# Mutations in a minibinder against a bacterial rhodanese domain-containing protein

Target sequence: MGKKVQEMLDNANQRVPKVEVNQAMEWMNDGNTVFVDVRSKDAVRDSGLVRGAVHAERGMIEFFADQEHALGKPELKPAKRVVLYCAAGGQAALAGATLLDMGYENVHNLGSFQGWKDAGGEVENP

Starting binder sequence: SNYDPYAVYDYESPDFAELMRIIEAKDPDARAKMDRLIDKMRAERTPENARDTDALIGLVERAKRKLFN

Co-folded model of the target and the binder:
């Protein structure tokens, strides 16, 4: 029997620890953390994104995260601390689980972009 | 190199789909096909699509360098 989405979310939430915004703000400046926005192009352009974040839409993240693929982004390296976020948190959890399967070692779920903004996190426009 | 770590791509565009097909086919003509795709996008560039077009041209150029350099 195939998995249901809630089972996949429950598993992803156990594998990918959540991080509070205050901790993520400290990591932002440590030189070894990459924030990843998995939202759509339109969402990022409408709202901005976390300062310095890499945009890697949920549907494309596997291609951007593979350093050997033609589309691999050099900022996405398995040894980096990766902090993912999306609109509500579920897509970031699933994307984070995917990165763990791809050999990423230190992956965290920030939750929603709105939560970052509400806590005073820095935002920039693409 | 025109790599932009902040670039945002229109993953649903036909030109993005064509880039993916070129990469997946592993065609010996892939470099020439990517060059033609860039030329097409430049010819079709308008003020209204410039942002998406320029971002995707940059992505194709980066993919070319990674595959053929």
């Amino acid at each position: 029997m195939g998995k249901k989405v809630q089972e996949m979310l429950d598993n992803a939430n156990q594998r990918v620890p959540k991080v509070e915004v205050n901790q993520a703000m400290e990591w932002m400046n440590d030189g070894n953390t990459v924030f990843v926005d998995v939202r759509s192009k339109d969402a990022v352009r409408d709202s901005g994104l976390v300062r310095g974040a890499v945009h890697a839409e949920r549907g494309m993240i596997e291609f951007f995260a593979d350093q050997e693929h033609a589309l691999g982004k050099p900022e996405l390296k398995p040894a980096k601390r990766v902090v993912l976020y999306c609109a509500a948190g579920g897509q970031a959890a699933l994307a984070g689980a995917t990165l763990l399967d791809m050999g990423y070692e230190n992956v965290h779920n920030l939750g929603s972009f709105q939560g970052w903004k509400d806590a005073g996190g820095e935002v920039e426009n693409p | 190199s025109n790599y932009d770590p902040y670039a945002v791509y229109d993953y649903e565009s036909p030109d993005f789909a064509e880039l993916m097909r070129i990469i997946e086919a592993k065609d010996p003509d892939a470099r020439a096909k990517m060059d033609r795709l860039i030329d097409k996008m430049r010819a079709e560039r308008t003020p209204e699509n410039a942002r998406d077009t320029d971002a995707l041209i940059g992505l194709v150029e980066r993919a070319k360098r990674k595959l053929f350099n």

The site on the target, a bacterial rhodanese domain-containing protein, combined a hydrophobic patch (M60, F63, F64, A70, L71) with basic K41 and R45, acidic E57, the Q67–E75 loop and the E124–P126 tail. The 69-residue binder met it with an N-terminal loop and helices 1 and 3.

All structures and binding outcomes here were computed, not measured. Each variant was made from, and compared with, the best design so far, called the reference.

## Y6→N and K66→R

Binder loop residue Y6 grazed target G52 and A53, while K66 in helix 3 packed against target E68–A70 and hydrogen-bonded to the backbone of Q67 and H69. Predicted binding was essentially unchanged by the pair, and the starting design remained the reference. N6 gained a hydrogen bond to target E124 and R66 one to the G72 backbone, but lost packing at position 66 may have offset them.

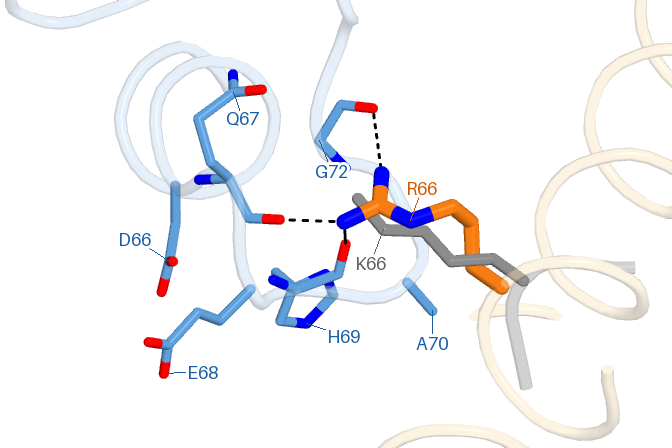
K66→R beside target D66–A70 and G72, with the old side chain gray, the new one orange and target residues blue. Throughout, dashed lines are the polar contacts of just the one model drawn; some don't hold up in repeat predictions, and the text doesn't count them.

## F16→A and L19→F

In binder helix 1, F16 rested on target M60 and L19 brushed target L71. With these mutations, engagement was predicted to be impaired, and both were dropped. The variant could not be placed reliably, so lost cover over M60 was only a possible cause.

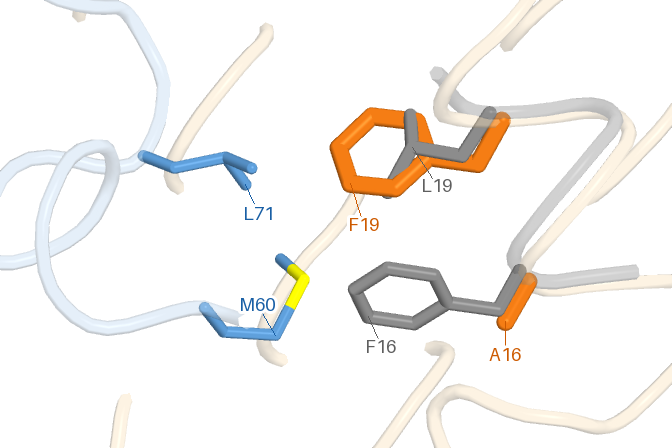
L19→F and F16→A with target M60 and L71.

## Y11→A and R51→L

Binder loop residue Y11 lay against target E57 and M60. R51 in helix 3 sat against the like-charged target R45 and hydrogen-bonded to the P126 backbone. Affinity was expected to hold steady, and the reference stood. A11 kept only faint contact, L51 still packed against R45, and binder Y9 reached target K73. Relief of charge repulsion may have balanced the losses.

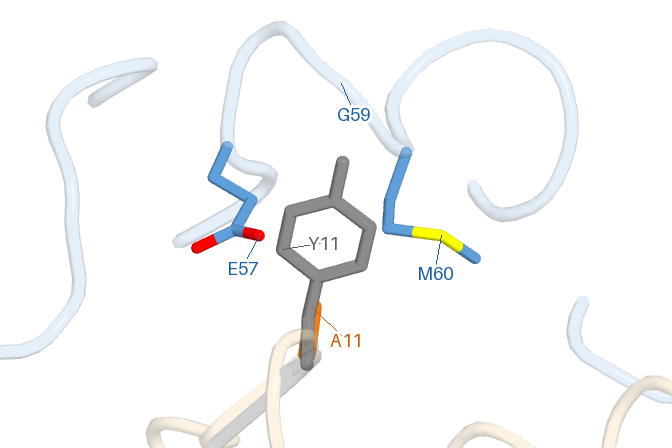
Y11→A with target E57, G59 and M60.

## R62→H and K66→R

In binder helix 3, R62 hydrogen-bonded to the target G72 backbone and touched P74, while K66 held target Q67–A70. The calculation suggested that the pair left binding unchanged, and it was not retained. H62 preserved the arginine's contacts and added target L71, and R66 reached G72, without evident benefit.

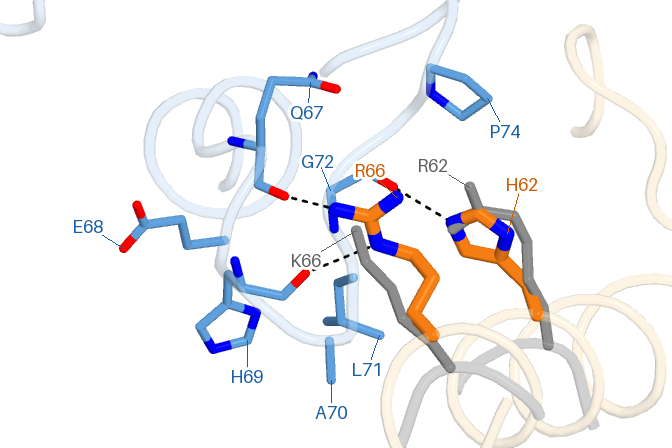
K66→R and R62→H with target Q67–G72 and P74.

## P5→Y

P5, in the binder loop, packed against target E75. No appreciable change in binding was predicted for tyrosine, so proline stayed. The modelled arrangement was too uncertain to explain this tolerance.

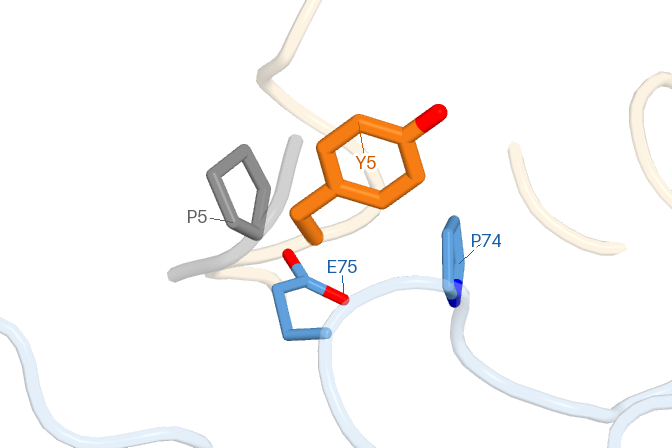
P5→Y with target P74 and E75.

## L19→N and L59→F

Both binder leucines met target L71, L19 lightly from helix 1 and L59 more fully from helix 3. Engagement was modelled as impaired, and the reference was kept. No dependable structure emerged. A polar residue at 19 might have disturbed helix packing, or a ring at 59 might have crowded the interface.

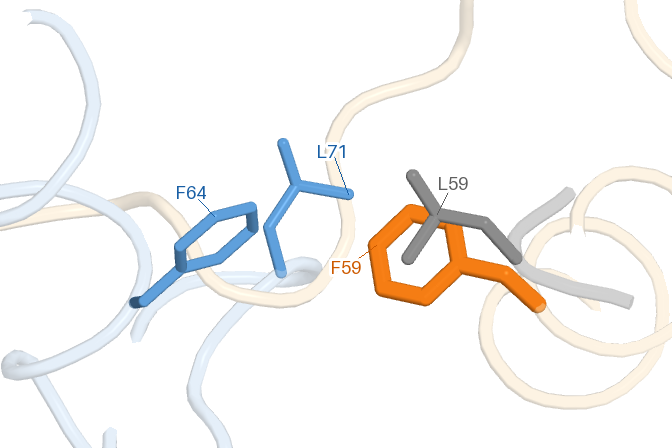
L59→F with target F64 and L71, the variant superimposed on the reference pose.

## V8→L and R51→W

Binder loop residue V8 contacted target K41, H55 and P126, with a backbone hydrogen bond to R45. Binder R51 met target R45 and P126. With the larger side chains, computed affinity held steady, and neither was kept. L8 added packing against target V44 and R45, and W51 lay on R45 and P126. Losses elsewhere, including the salt bridge from binder D10 to target K41, may have cancelled any gain.

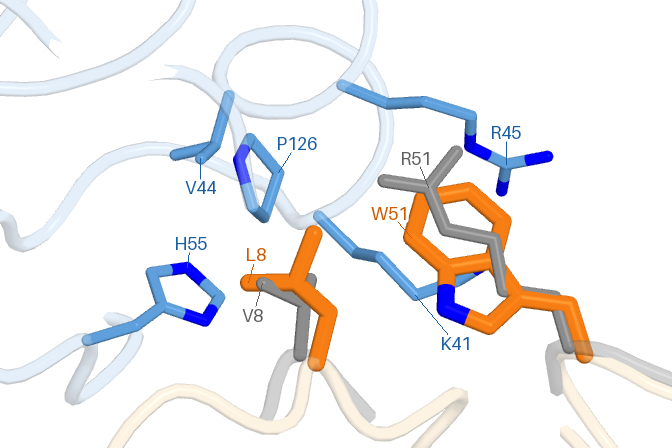
V8→L and R51→W with target K41, V44, R45, H55 and P126.

## M20→F

M20, in binder helix 1, nestled among target M60, F63 and L71. Phenylalanine was predicted to leave binding about the same and was not adopted. It retained M60 and F63 but lost L71, suggesting that another large hydrophobic side chain could serve here.

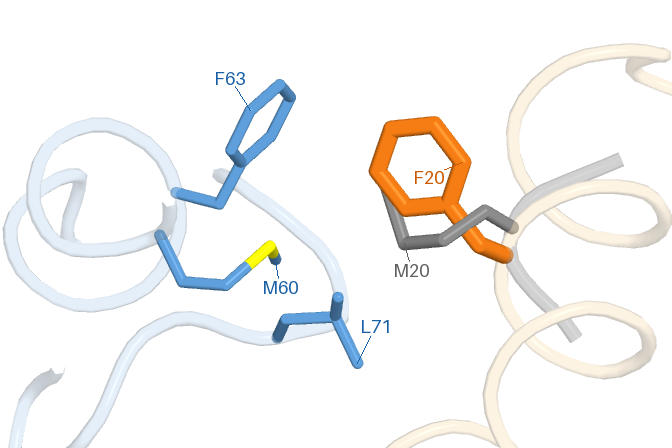
M20→F with target M60, F63 and L71.

## Y6→K and Y11→K

In the binder loop, Y6 skimmed target G52 and A53, and Y11 rested on target E57 and M60. The predicted change in binding was a large increase, and this variant became the reference. K6 lay loosely by target E124 and P126, while K11 kept the tyrosine's partners. Placing positive charges near glutamates plausibly helped, although no salt bridge appeared and this variant did not separate the two mutations.

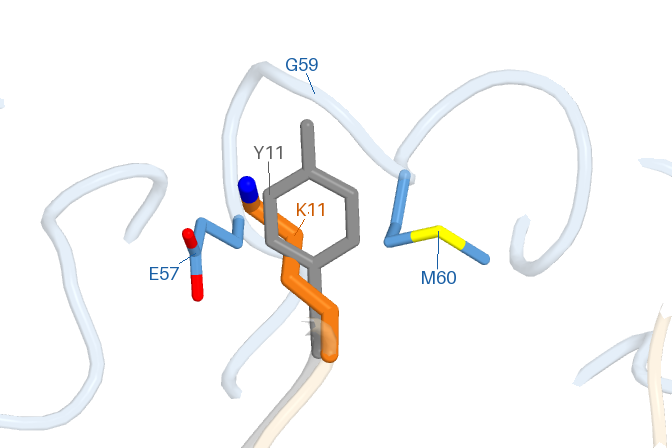
Y11→K with target E57, G59 and M60.

## R62→H

Binder R62 still hydrogen-bonded to the target G72 backbone and leaned on P74. With histidine, engagement was expected to be preserved, and the reference stood. H62 reproduced both contacts, which suggested that they did not require arginine's charge.

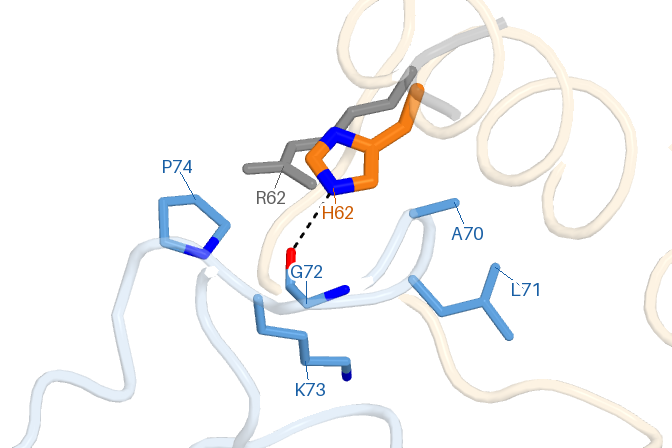
R62→H with target A70–P74.

## R62→F

The same binder arginine, against target G72 and P74, was replaced by phenylalanine. Predicted affinity rose, and F62 was carried forward. The ring gave up the hydrogen bond but covered target L71, G72 and P74. Meanwhile, binder Y3 reached target K73, and the binder P5 backbone hydrogen-bonded to target H55 and K73. Either nonpolar packing or this reseating of the loop could have accounted for the gain.

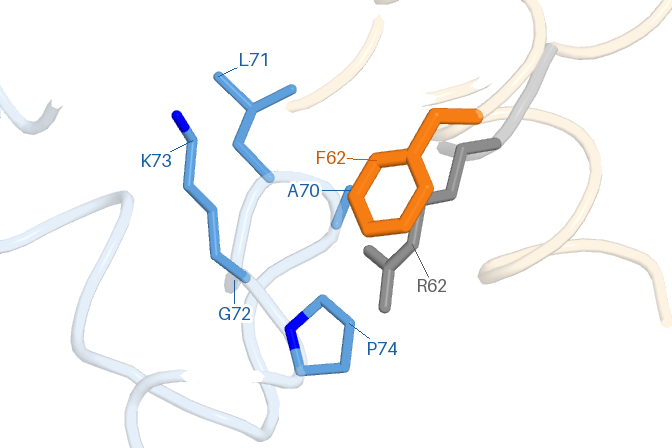
R62→F with target A70–P74.

## F16→V and A63→E

Binder F16 packed against target M60, and A63 in helix 3 just reached target A70 and L71. The model indicated that the pair greatly weakened binding, and it was discarded. Without a trustworthy structure, the cause remained open: a lost aromatic ring, a carboxylate beside nonpolar residues, or both.

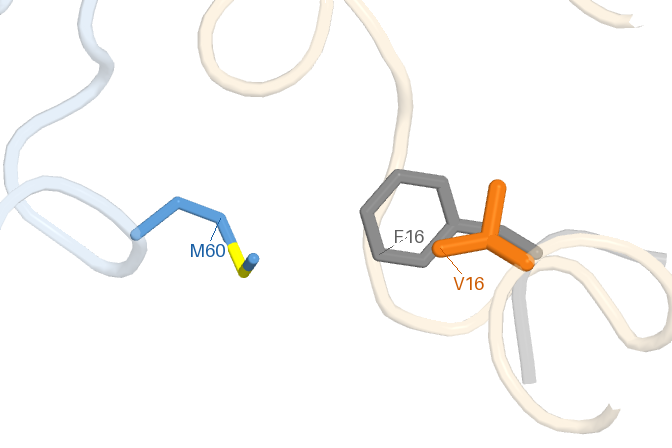
F16→V with target M60, the variant superimposed on the reference pose.

## K11→Y

Binder K11, lying along target E57, was returned to tyrosine. A large decrease in binding was predicted, so lysine stayed. Y11 touched both E57 and M60, and binder K6 gained a salt bridge to target E124, but the recently acquired contacts of binder Y3 and P5 disappeared. This single mutation isolated a contribution from K11, probably its charge complementarity with E57.

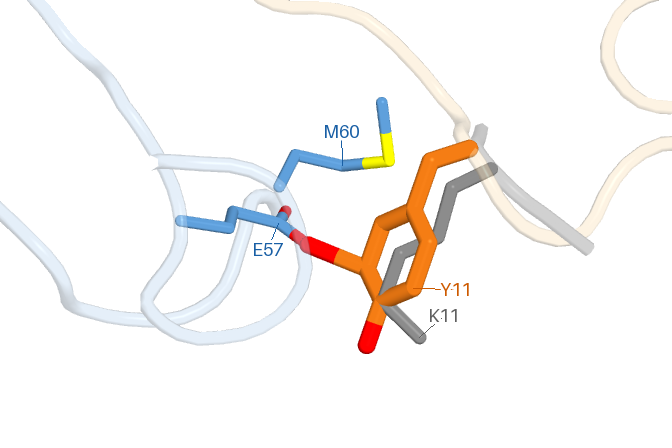
K11→Y with target E57 and M60.

## F62→H and K66→R

Binder F62 covered target L71, G72 and P74, while K66 touched target A70 and hydrogen-bonded to the backbone of Q67, H69 and G72. With both mutations, engagement was predicted to be enhanced, and the variant became the reference. H62 kept L71 and hydrogen-bonded to the G72 backbone. R66 retained the lysine's contacts and added packing against G72, and binder A63 settled onto A70. A closer fit to the target loop was a plausible cause, but the same two residues had been neutral in the starting design, so their value apparently depended on the rest of the binder.

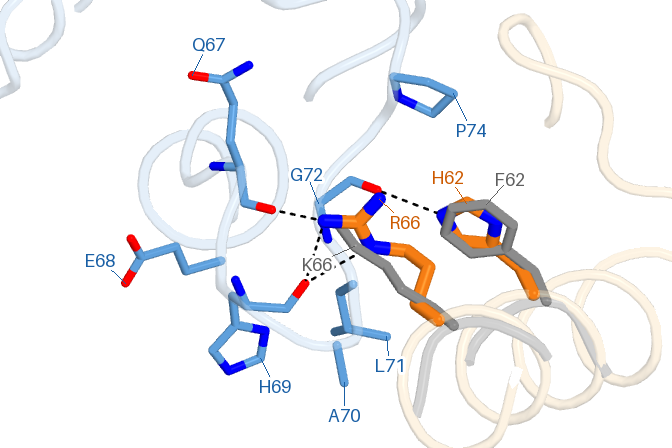
K66→R and F62→H with target Q67–G72 and P74.

## K6→N and R36→A

Binder K6 now stretched across target L49 and E124–P126, whereas R36 in helix 2 had no persistent target contact. Affinity was expected to fall sharply, and the reference was kept. N6 touched L49 and hydrogen-bonded to E124 but relinquished N125 and P126. Its shorter reach may have been responsible, though an effect of A36 on the fold could not be excluded.

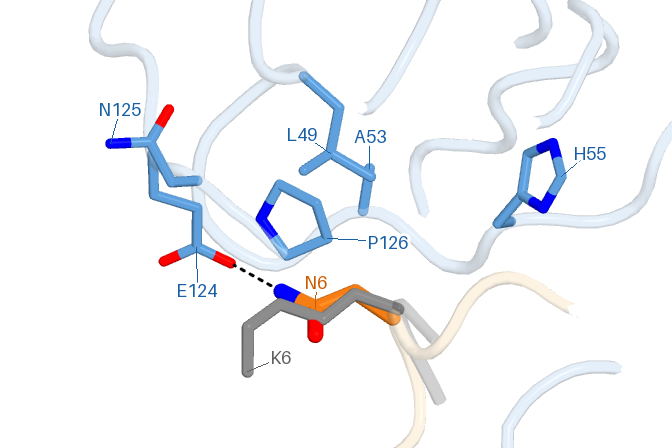
K6→N with target L49, A53, H55 and E124–P126.

## K11→Y

Binder K11, still against target E57, was changed to tyrosine in the presence of H62 and R66. The prediction was that this weakened binding, and K11 was retained. Y11 contacted target E57, M60 and F64, so charge again seemed to matter more than the extent of packing.

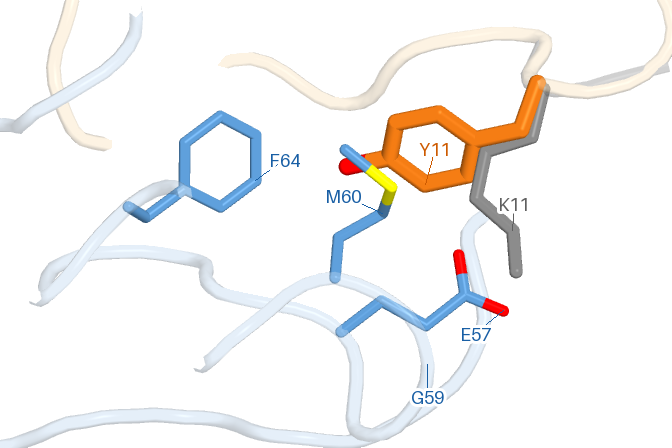
K11→Y with target E57, G59, M60 and F64.

## Y3→T and M20→A

Binder loop residue Y3 lay along target K73–E75 and hydrogen-bonded to E75, while binder M20 sat among target M60, F63 and L71. The computed change in binding was a large decrease, and neither mutation was kept. T3 scarcely reached E75, and A20 made no lasting contact. Both smaller side chains probably left surface uncovered, but their shares of the loss were unresolved.

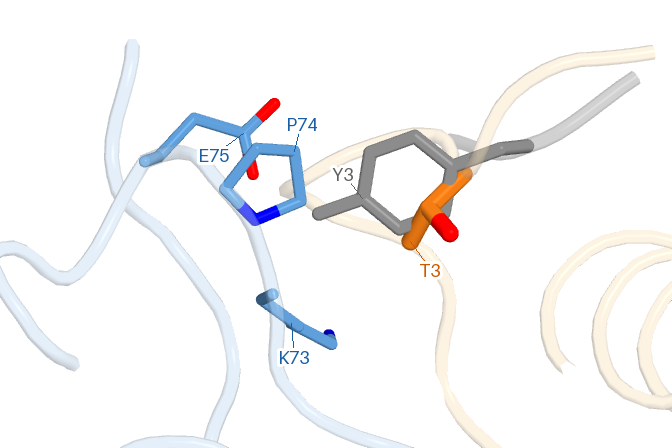
Y3→T with target K73, P74 and E75.

## D4→S and K6→N

In the binder loop, D4 had no stable partner on the target, and K6 spanned target L49 and E124–P126. Engagement was predicted to be preserved, and the reference stood. S4 brushed target K73, while N6 packed against L49 and P126 and hydrogen-bonded to E124. Removing a negative charge along with a positive one conserved the loop's net charge, which may have mattered.

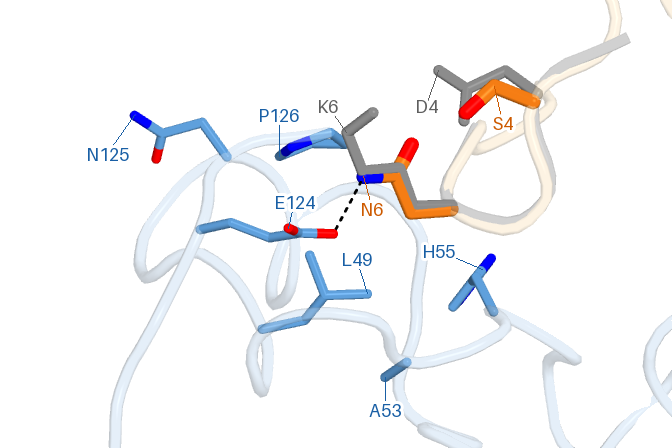
K6→N and D4→S with target L49, A53, H55 and E124–P126.

## K6→N

Binder K6, against target L49 and E124–P126, was mutated alone. Modelled affinity fell steeply, and lysine was retained. N6 made only a hydrogen bond to E124, and binder Y3 lost its packing against target K73. The mutation was therefore costly without R36→A, and D4→S had apparently compensated for it. Lysine's length and charge may both have contributed.

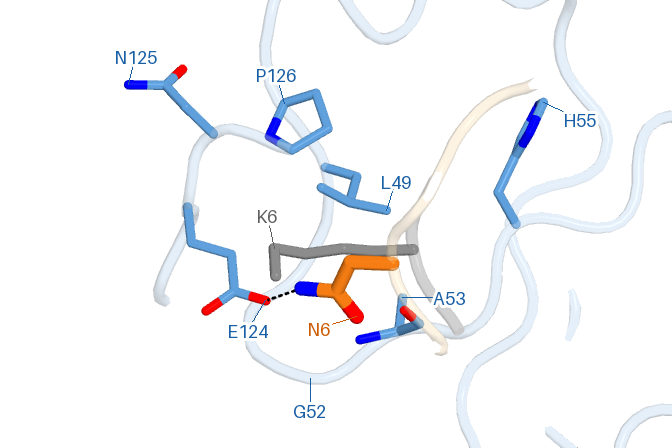
K6→N with target L49, G52, A53, H55 and E124–P126.

## The resulting design and the target's preferences

The best design carried Y6→K, Y11→K, R62→H and K66→R. It was predicted to bind far better than the starting design, and its interface was modelled with confidence.

Final binder sequence: SNYDPKAVYDKESPDFAELMRIIEAKDPDARAKMDRLIDKMRAERTPENARDTDALIGLVEHAKRRLFN

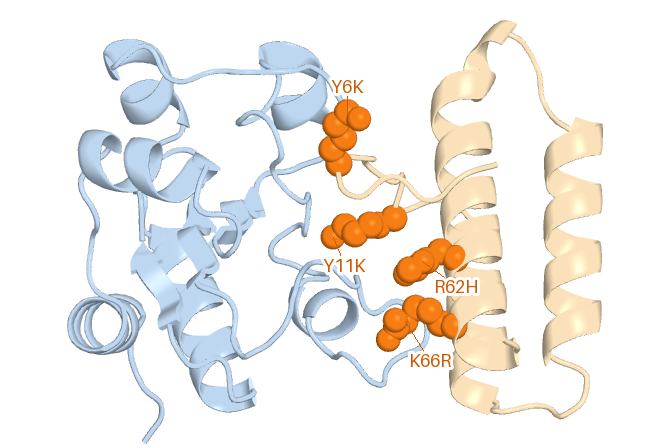
The final complex, with the target pale blue, the binder pale orange and side chains that differ from the start as orange spheres.

The predictions most clearly favored long, positively charged side chains in the binder loop: K11 beside target E57, and K6 across target L49 and E124–P126. Alongside these lysines, they favored H62 and R66 together, both able to pack against the target's Q67–G72 segment and hydrogen-bond to its backbone.

They also favored keeping hydrophobic cover over the target's M60, F63, A70 and L71, supplied by binder F16, M20, I23, L59, A63 and L67, and an aromatic Y3 against target K73–E75. That evidence came largely from paired mutations, and I23 and L67 were never varied. Binder Y9 on target F64 and the salt bridges from binder D52 to target K41 and R45 were likewise retained but untested, while binder positions 5, 8 and 51 tolerated the substitutions tried.

The predictions disfavored tyrosine at binder position 11, asparagine in place of K6 unless D4→S accompanied it, and the paired mutations that shrank F16, Y3 and M20, made L19 polar while enlarging L59, or put a charge at A63. Extra contacts alone often brought no predicted gain, and suitable charge with close nonpolar fit appeared to count for more.